A methionine on one of the target's helices sits in the middle of this binding site, with small hydrophobic residues to one side and an acidic, polar patch to the other. The target is a DUF6455 domain-containing protein from Ruegeria conchae, and the binder is a nanobody, numbered sequentially along its chain. All structures and outcomes here are computed, so experiments might disagree.

Target: MPQLGRIMPHFHLVQRMARAIGADVVAAHRNGRLEQQDWAQMIHACRGCEWAHACTDWLHKNENVEKAPVACPNRAMFAAIKVGSNG

Starting nanobody: QVQLVESGGGLVQAGGSLRLSCAASGITLSDSYTAWYRQDPGKQRALVARINVFGATGYDDSVKGRFTISRDNAKNTVHLQMNSLKPEDTAVYYCNAIDADYNKQYWGQGTQVTVSS

In silico complex, binder last:
Amino acid sequence: MPQLGRIMPHFHLVQRMARAIGADVVAAHRNGRLEQQDWAQMIHACRGCEWAHACTDWLHKNENVEKAPVACPNRAMFAAIKVGSNG
Amino acid sequence: QVQLVESGGGLVQAGGSLRLSCAASGITLSDSYTAWYRQDPGKQRALVARINVFGATGYDDSVKGRFTISRDNAKNTVHLQMNSLKPEDTAVYYCNAIDADYNKQYWGQGTQVTVSS
Repeated sequence: MPQLGRIMPHFHLVQRMARAIGADVVAAHRNGRLEQQDWAQMIHACRGCEWAHACTDWLHKNENVEKAPVACPNRAMFAAIKVGSNG
Repeated sequence: QVQLVESGGGLVQAGGSLRLSCAASGITLSDSYTAWYRQDPGKQRALVARINVFGATGYDDSVKGRFTISRDNAKNTVHLQMNSLKPEDTAVYYCNAIDADYNKQYWGQGTQVTVSS
């Protein structure tokens, strides 16, 4: 049984990843693309990530990139936040 | 190349039901954030329903309780079950999917839904 990581470190990792790729979580929430349930699922997925220990180093090296790394379980959610409908 | 093809639109009387389908090729919908939008005459496209990659759904308040979005991963399709239709639901409905591999969104050509009084 995989052990989930702690909530707060992974909450911070998700926030840092959003900033690194230019994904505006506030706008996505305001526009209905991201609700509290979606956010909770993203944090949960991050807590189960086997790549999480390397994620901090990746974030240090990648401050302004177009997309989340392939290893990130939230890469599709981040894509939706970043490139979602503009009307 | 990615292609989204909507079907299931048409003319229906108020109170009726329709089921929209969106067949995808070139993109795997189980790995994609997928949505239905609609466009009223003279307005911008508006989000109607969406389903995230983990299966969680969200709806515009005007359709909650009447519409249900679902995804069939085996057939690579997304559906919008529309019940208790109202004349205000008349619009062109578009399938939308976001591809994480290319950070790009895709749209279908749209399907007309017309609800008569």

That methionine, M77, meets the binder's CDR2 loop. Each mutant is made from and compared with the incumbent, the best design so far.

Problem. What follows from Y to I at position 33 with I to Y at position 98?

Solution. Predicted binding is greatly reduced. In the incumbent, Y33 hydrogen-bonds to the backbone of target R33 and rests on A80, while binder I98 covers target A79, A80 and V83. The mutant has no reliable placement. Isoleucine cannot keep that hydrogen bond, and tyrosine may crowd the hydrophobic patch.

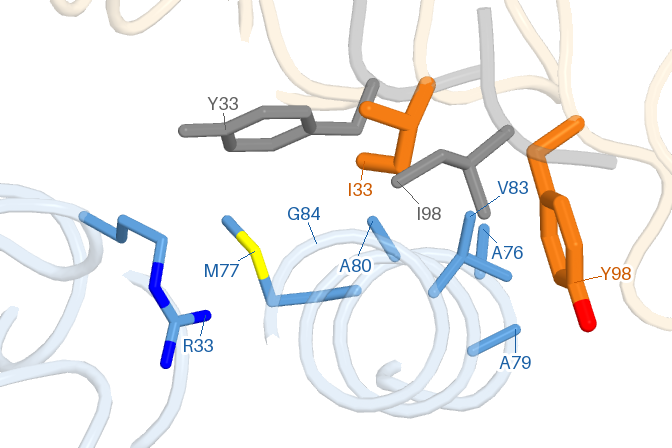
Positions 33 (Y to I) and 98 (I to Y) near target R33, A80 and V83, with old side chains gray, new ones orange and target residues blue. These views use one predicted model apiece and draw its polar contacts as dashes; only those that persist from model to model count as bonds in the text.

Problem. How does Y to D at position 33 fare with R to K at position 50?

Solution. Predicted binding is sharply reduced, and the pose becomes uncertain. Binder R50 normally forms salt bridges with target E35 and D38 and bonds to the G32 backbone. Lysine probably cannot span that network, and aspartate lacks Y33's packing surface.

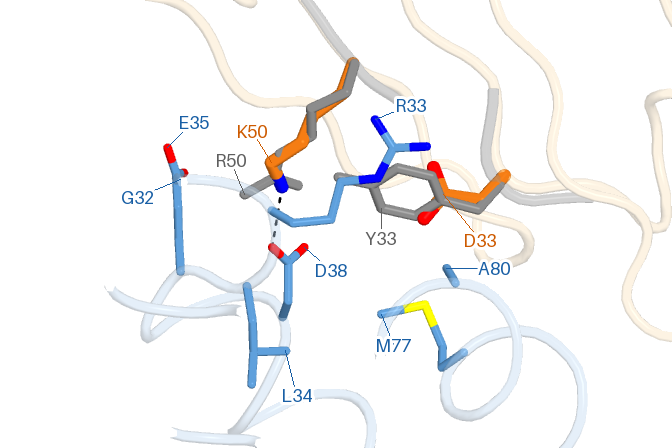
Positions 50 (R to K) and 33 (Y to D) near target G32, E35 and D38.

Problem. What about V to F at position 53 and K to R at position 104?

Solution. The pair leaves predicted binding much reduced, with no dependable docking. Binder V53 lies against target M77, where a ring may not fit. Binder K104 only grazes target V83, making it the less likely culprit.

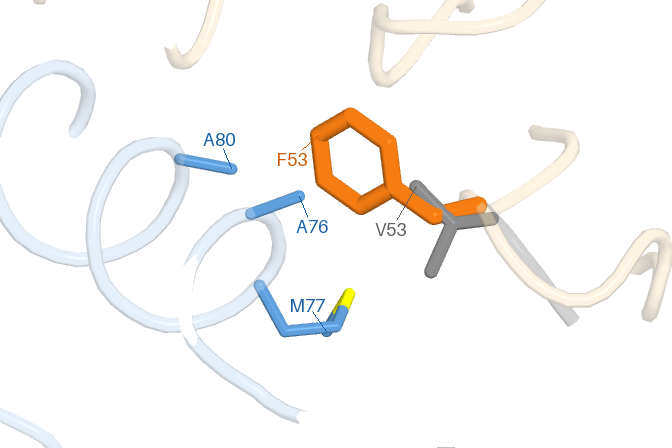
V to F at position 53, beside target A76, M77 and A80.

Problem. Suppose V to Y at position 53 accompanies Q to M at position 105. What happens?

Solution. Predicted binding is greatly reduced, and no clear pose emerges. Binder Q105 scarcely reaches target V83, so suspicion again falls on an aromatic ring beside target M77.

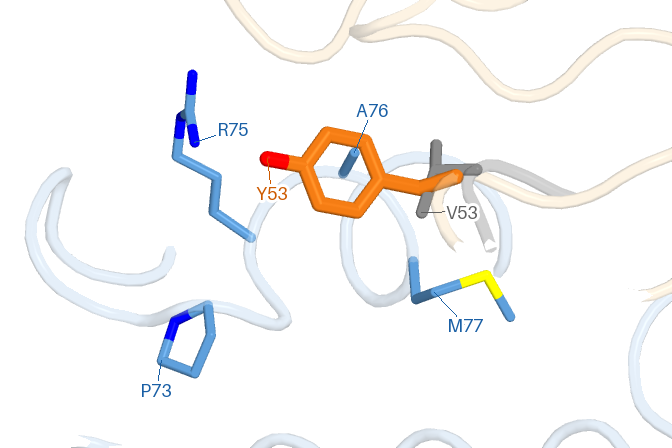
V to Y at position 53, near target P73, A76 and M77.

Problem. What comes of N to F at position 52 and I to L at position 98?

Solution. Predicted binding is heavily reduced, without a trustworthy pose. Binder N52 hydrogen-bonds to target D38 and Q41, which phenylalanine cannot do. Leucine stays hydrophobic, but its different branching could also matter.

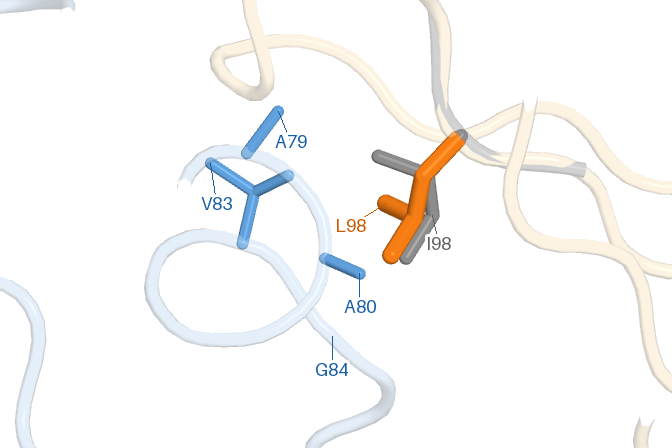
I to L at position 98, overlaid on the incumbent's pose near target A79, A80 and V83.

Problem. How do N to V at position 52 and A to V at position 100 perform?

Solution. They leave predicted binding far reduced and the placement unresolved. Valine removes the amide that binder N52 offers target D38 and Q41. The other mutation adds bulk where binder A100 meets target R75 and A76, and the effects cannot be separated.

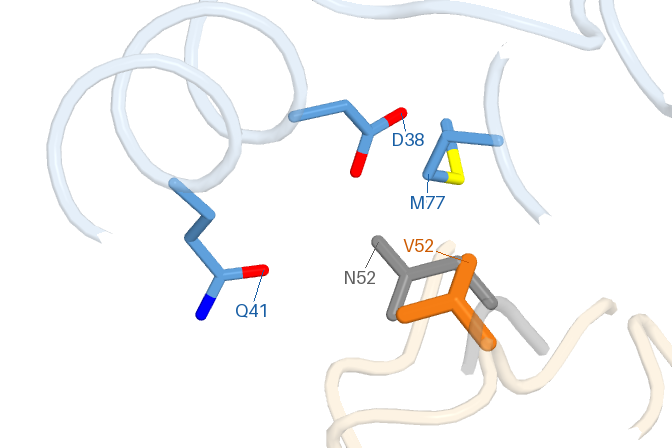
N to V at position 52, near target D38, Q41 and M77.

Problem. What results from V to P at position 53 with N to Y at position 103?

Solution. Predicted binding is improved, and this mutant becomes the incumbent. Compact P53 keeps target M77 and adds A76. Binder N103 touched target V83 and bonded to the E66 backbone, whereas tyrosine spreads over K67, A79, K82 and V83 and bonds to the A68 backbone. Broader packing at either position could explain the gain.

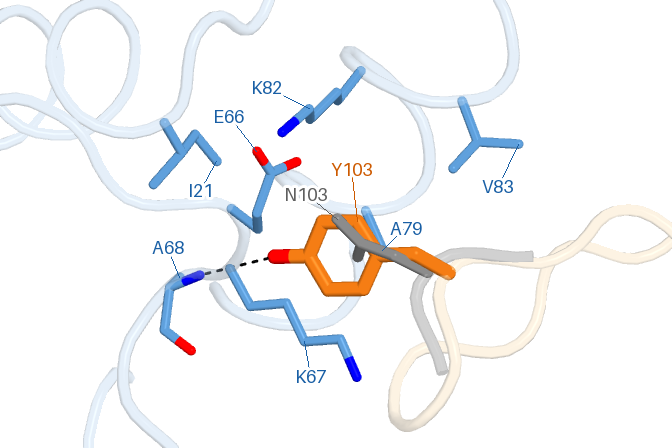
N to Y at position 103, among target K67, A68, A79, K82 and V83.

Problem. What is the effect of D to G at position 31 and G to H at position 58?

Solution. Predicted binding is essentially unchanged, so the incumbent stays. Binder H58 gains a hydrogen bond to target E35, but binder R50 loses its salt bridge there, perhaps an even trade. Position 31 only brushes target A76 either way.

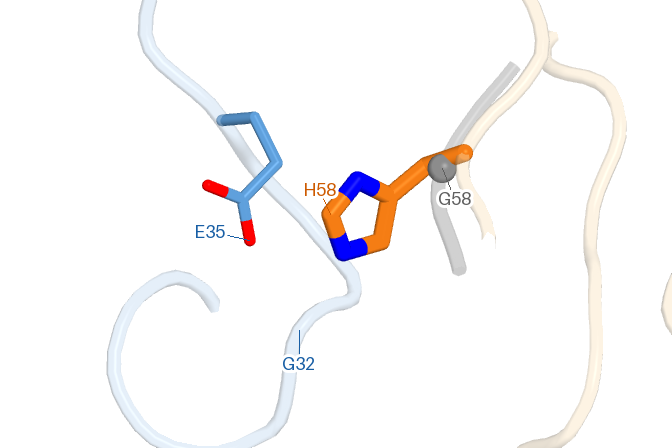
G to H at position 58, beside target G32 and E35.

Problem. What happens with Y to I at position 33, N to F at position 52, F to L at position 54 and A to W at position 100?

Solution. Predicted binding is greatly reduced, with no credible pose. The binder gives up the hydrogen-bonding groups of Y33 and N52, plus the F54 ring that covers target Q41, M42, A45 and M77. Tryptophan may also be too large beside target A76.

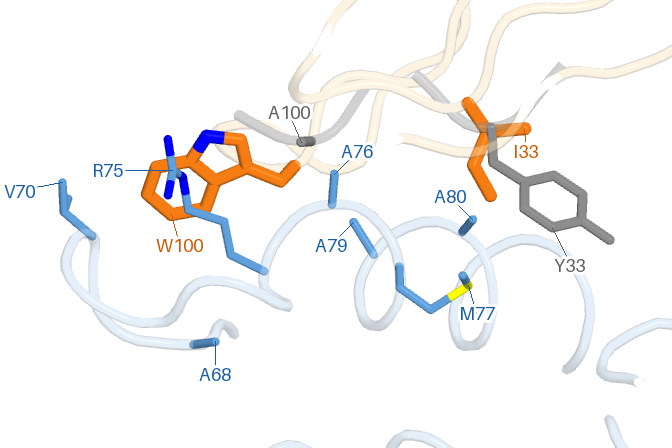
Positions 33 (Y to I) and 100 (A to W) near target R75, A76 and A80.

Problem. How does A to N at position 56 fare with Q to E at position 105?

Solution. Predicted binding remains about unchanged, and neither mutation is kept. Binder N56 bonds to target D38 and Q41, which alanine hardly reached, and E105 trades target V83 for hydrogen bonds with S85. Losses may offset this, including the bonds from binder Y33 to target R33 and binder N52 to target Q41.

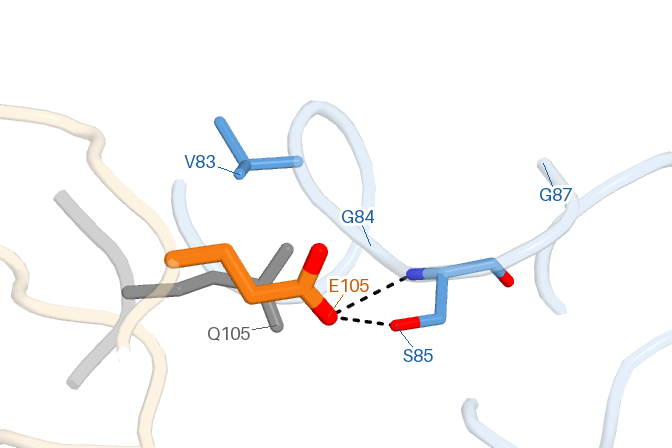
Q to E at position 105, near target V83, G84 and S85.

Problem. What about F to Y at position 54 with Y to N at position 103?

Solution. The incumbent stands, as predicted binding is roughly unchanged. Binder Y54 keeps the ring's packing and adds hydrogen bonds to target N74 and the P73 backbone. Binder N103 swaps the target's A68 backbone for E66 and loses A79 and K82. A gain and a loss may cancel, or both may be small.

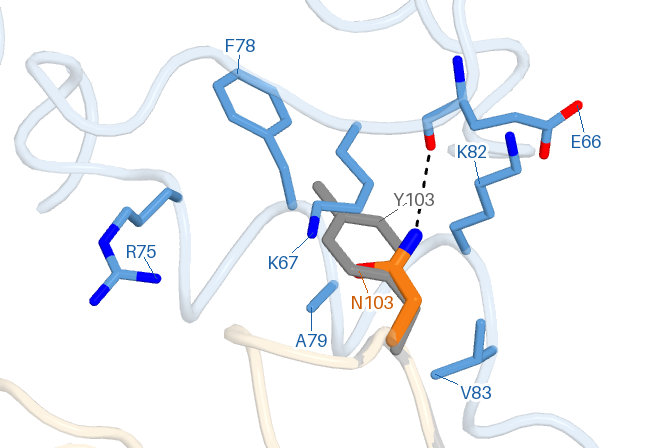
Y to N at position 103, near target E66, K67 and V83.

Problem. What follows from Y to Q at position 33, F to L at position 54, A to I at position 100 and Y to W at position 103?

Solution. Predicted binding is strongly reduced. Binder Q33 retains only target A80, L54 retains only target Q41, and binder D101 loses its salt bridge to target R75. Tryptophan reaches target I21 and F78 but drops the A68 hydrogen bond, while isoleucine's backbone bonds to R75. The additions apparently cannot repay the losses.

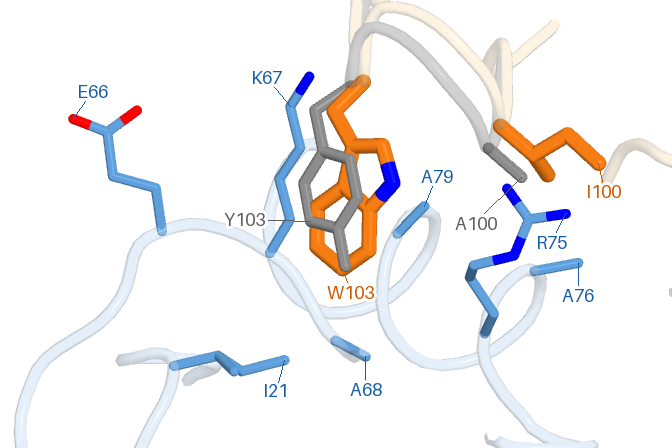
Positions 103 (Y to W) and 100 (A to I) near target I21, K67, R75 and A76.

Problem. What do T to Y at position 57 and Q to H at position 105 do?

Solution. They leave predicted binding practically unchanged and are not retained. Position 57 still only skims target Q37, and histidine rests on target V83 as glutamine did.

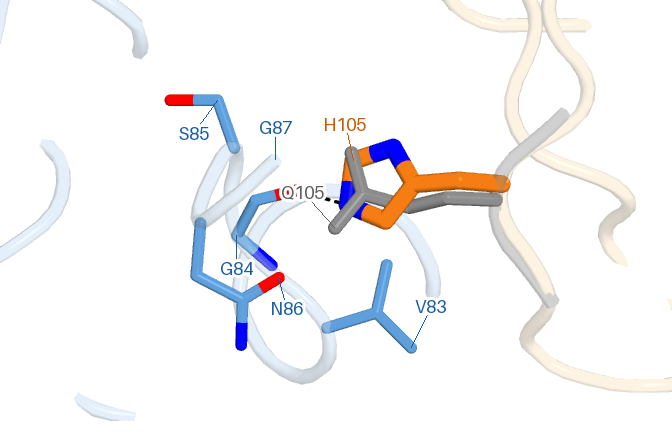
Q to H at position 105, near target V83 and S85.

Problem. What results from A to N at position 56, G to H at position 58, K to E at position 104 and Q to E at position 105?

Solution. Predicted binding is improved, and all four mutations carry forward. Binder N56 bonds to target D38 and Q41, and H58 to target E35, this time without costing binder R50 its salt bridge. Binder Y103 gains target F78 and the R75 backbone, though binder Y33 and N52 lose their bonds to R33 and Q41. Fuller pairing with the acidic patch may help. Both glutamates merely graze target V83, so their contacts explain little.

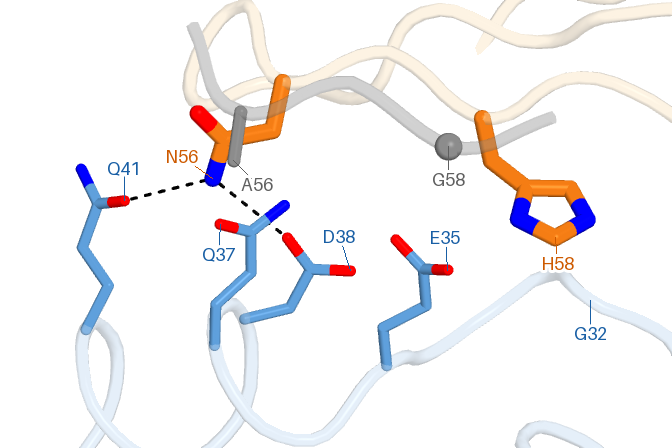
Positions 56 (A to N) and 58 (G to H) facing target E35, D38 and Q41.

Problem. How do Y to V at position 33 and F to Y at position 54 fare?

Solution. Predicted binding is reduced. Binder Y54 bonds to target N74, but V33 loses target R33. The binder's L47 also leaves target G32, its P53 leaves M77, and its R50 loses the E35 salt bridge. Since Y54 appeared earlier in a neutral mutant, shrinking position 33 is the likelier cause.

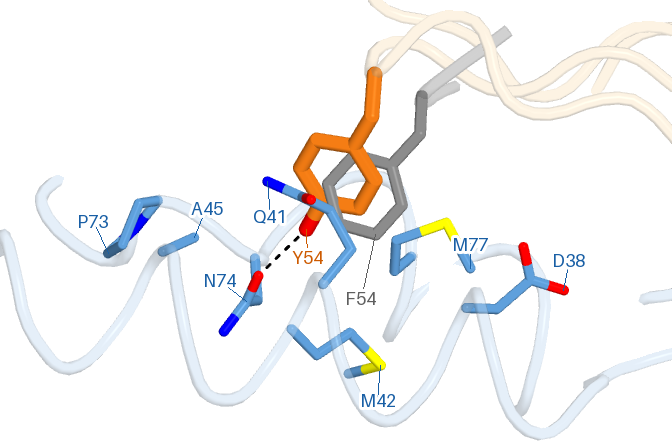
F to Y at position 54, near target Q41, N74 and M77.

Problem. What comes of D to G at position 31 with A to V at position 100?

Solution. With predicted binding improved, this mutant takes over. Binder V100 keeps alanine's contact with target A76, adds A79, and bonds through its backbone to R75. Binder E105 and W107 settle against target S85, while G31 stays marginal. The contacts point toward valine, though it is never tested alone, and its earlier poor showing may reflect the accompanying loss of N52.

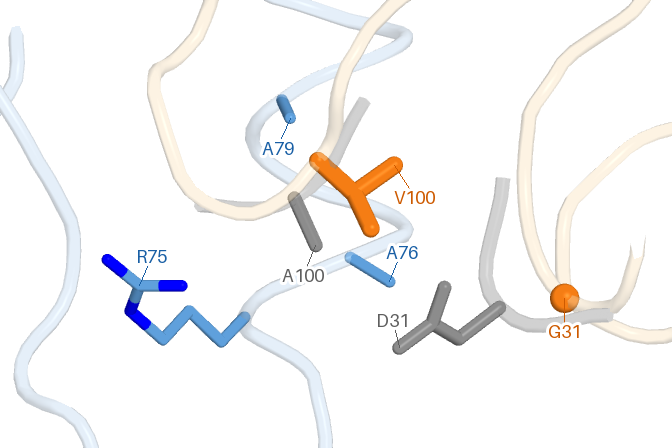
Positions 100 (A to V) and 31 (D to G) near target R75, A76 and A79.

This mutant is the best overall, with a confidently modelled interface and predicted binding greatly improved over the start. It carries G31, P53, N56, H58, V100, Y103, E104 and E105.

Final nanobody: QVQLVESGGGLVQAGGSLRLSCAASGITLSGSYTAWYRQDPGKQRALVARINPFGNTHYDDSVKGRFTISRDNAKNTVHLQMNSLKPEDTAVYYCNAIDVDYYEEYWGQGTQVTVSS

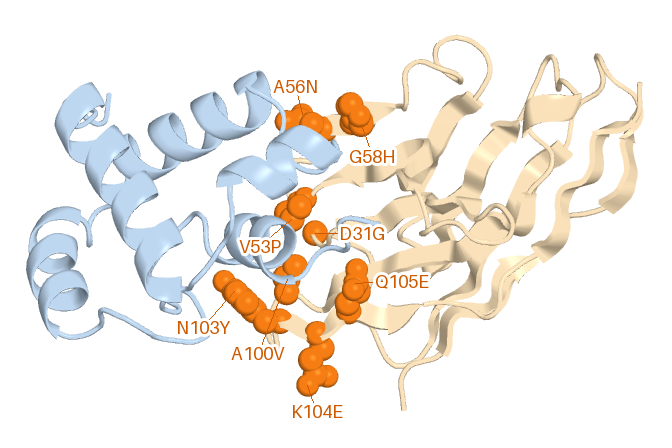
The whole final complex, with the target pale blue, the binder pale orange and side chains that differ from the start as orange spheres.

Because mutations always come in groups, the lessons for single positions are inferences. The predictions favor hydrophobic cover for the target's helix from A76 to V83: compact binder residues at 53 and 100, isoleucine at 98, and aromatic rings at 33, 54 and probably 103. For target E35, D38 and Q41 they favor charged and hydrogen-bonding partners, here R50, N52, N56 and H58, while binder D101 pairs with target R75. They argue against replacing Y33, making position 52 hydrophobic, or putting an aromatic ring at 53, since every mutant that does so has reduced predicted binding.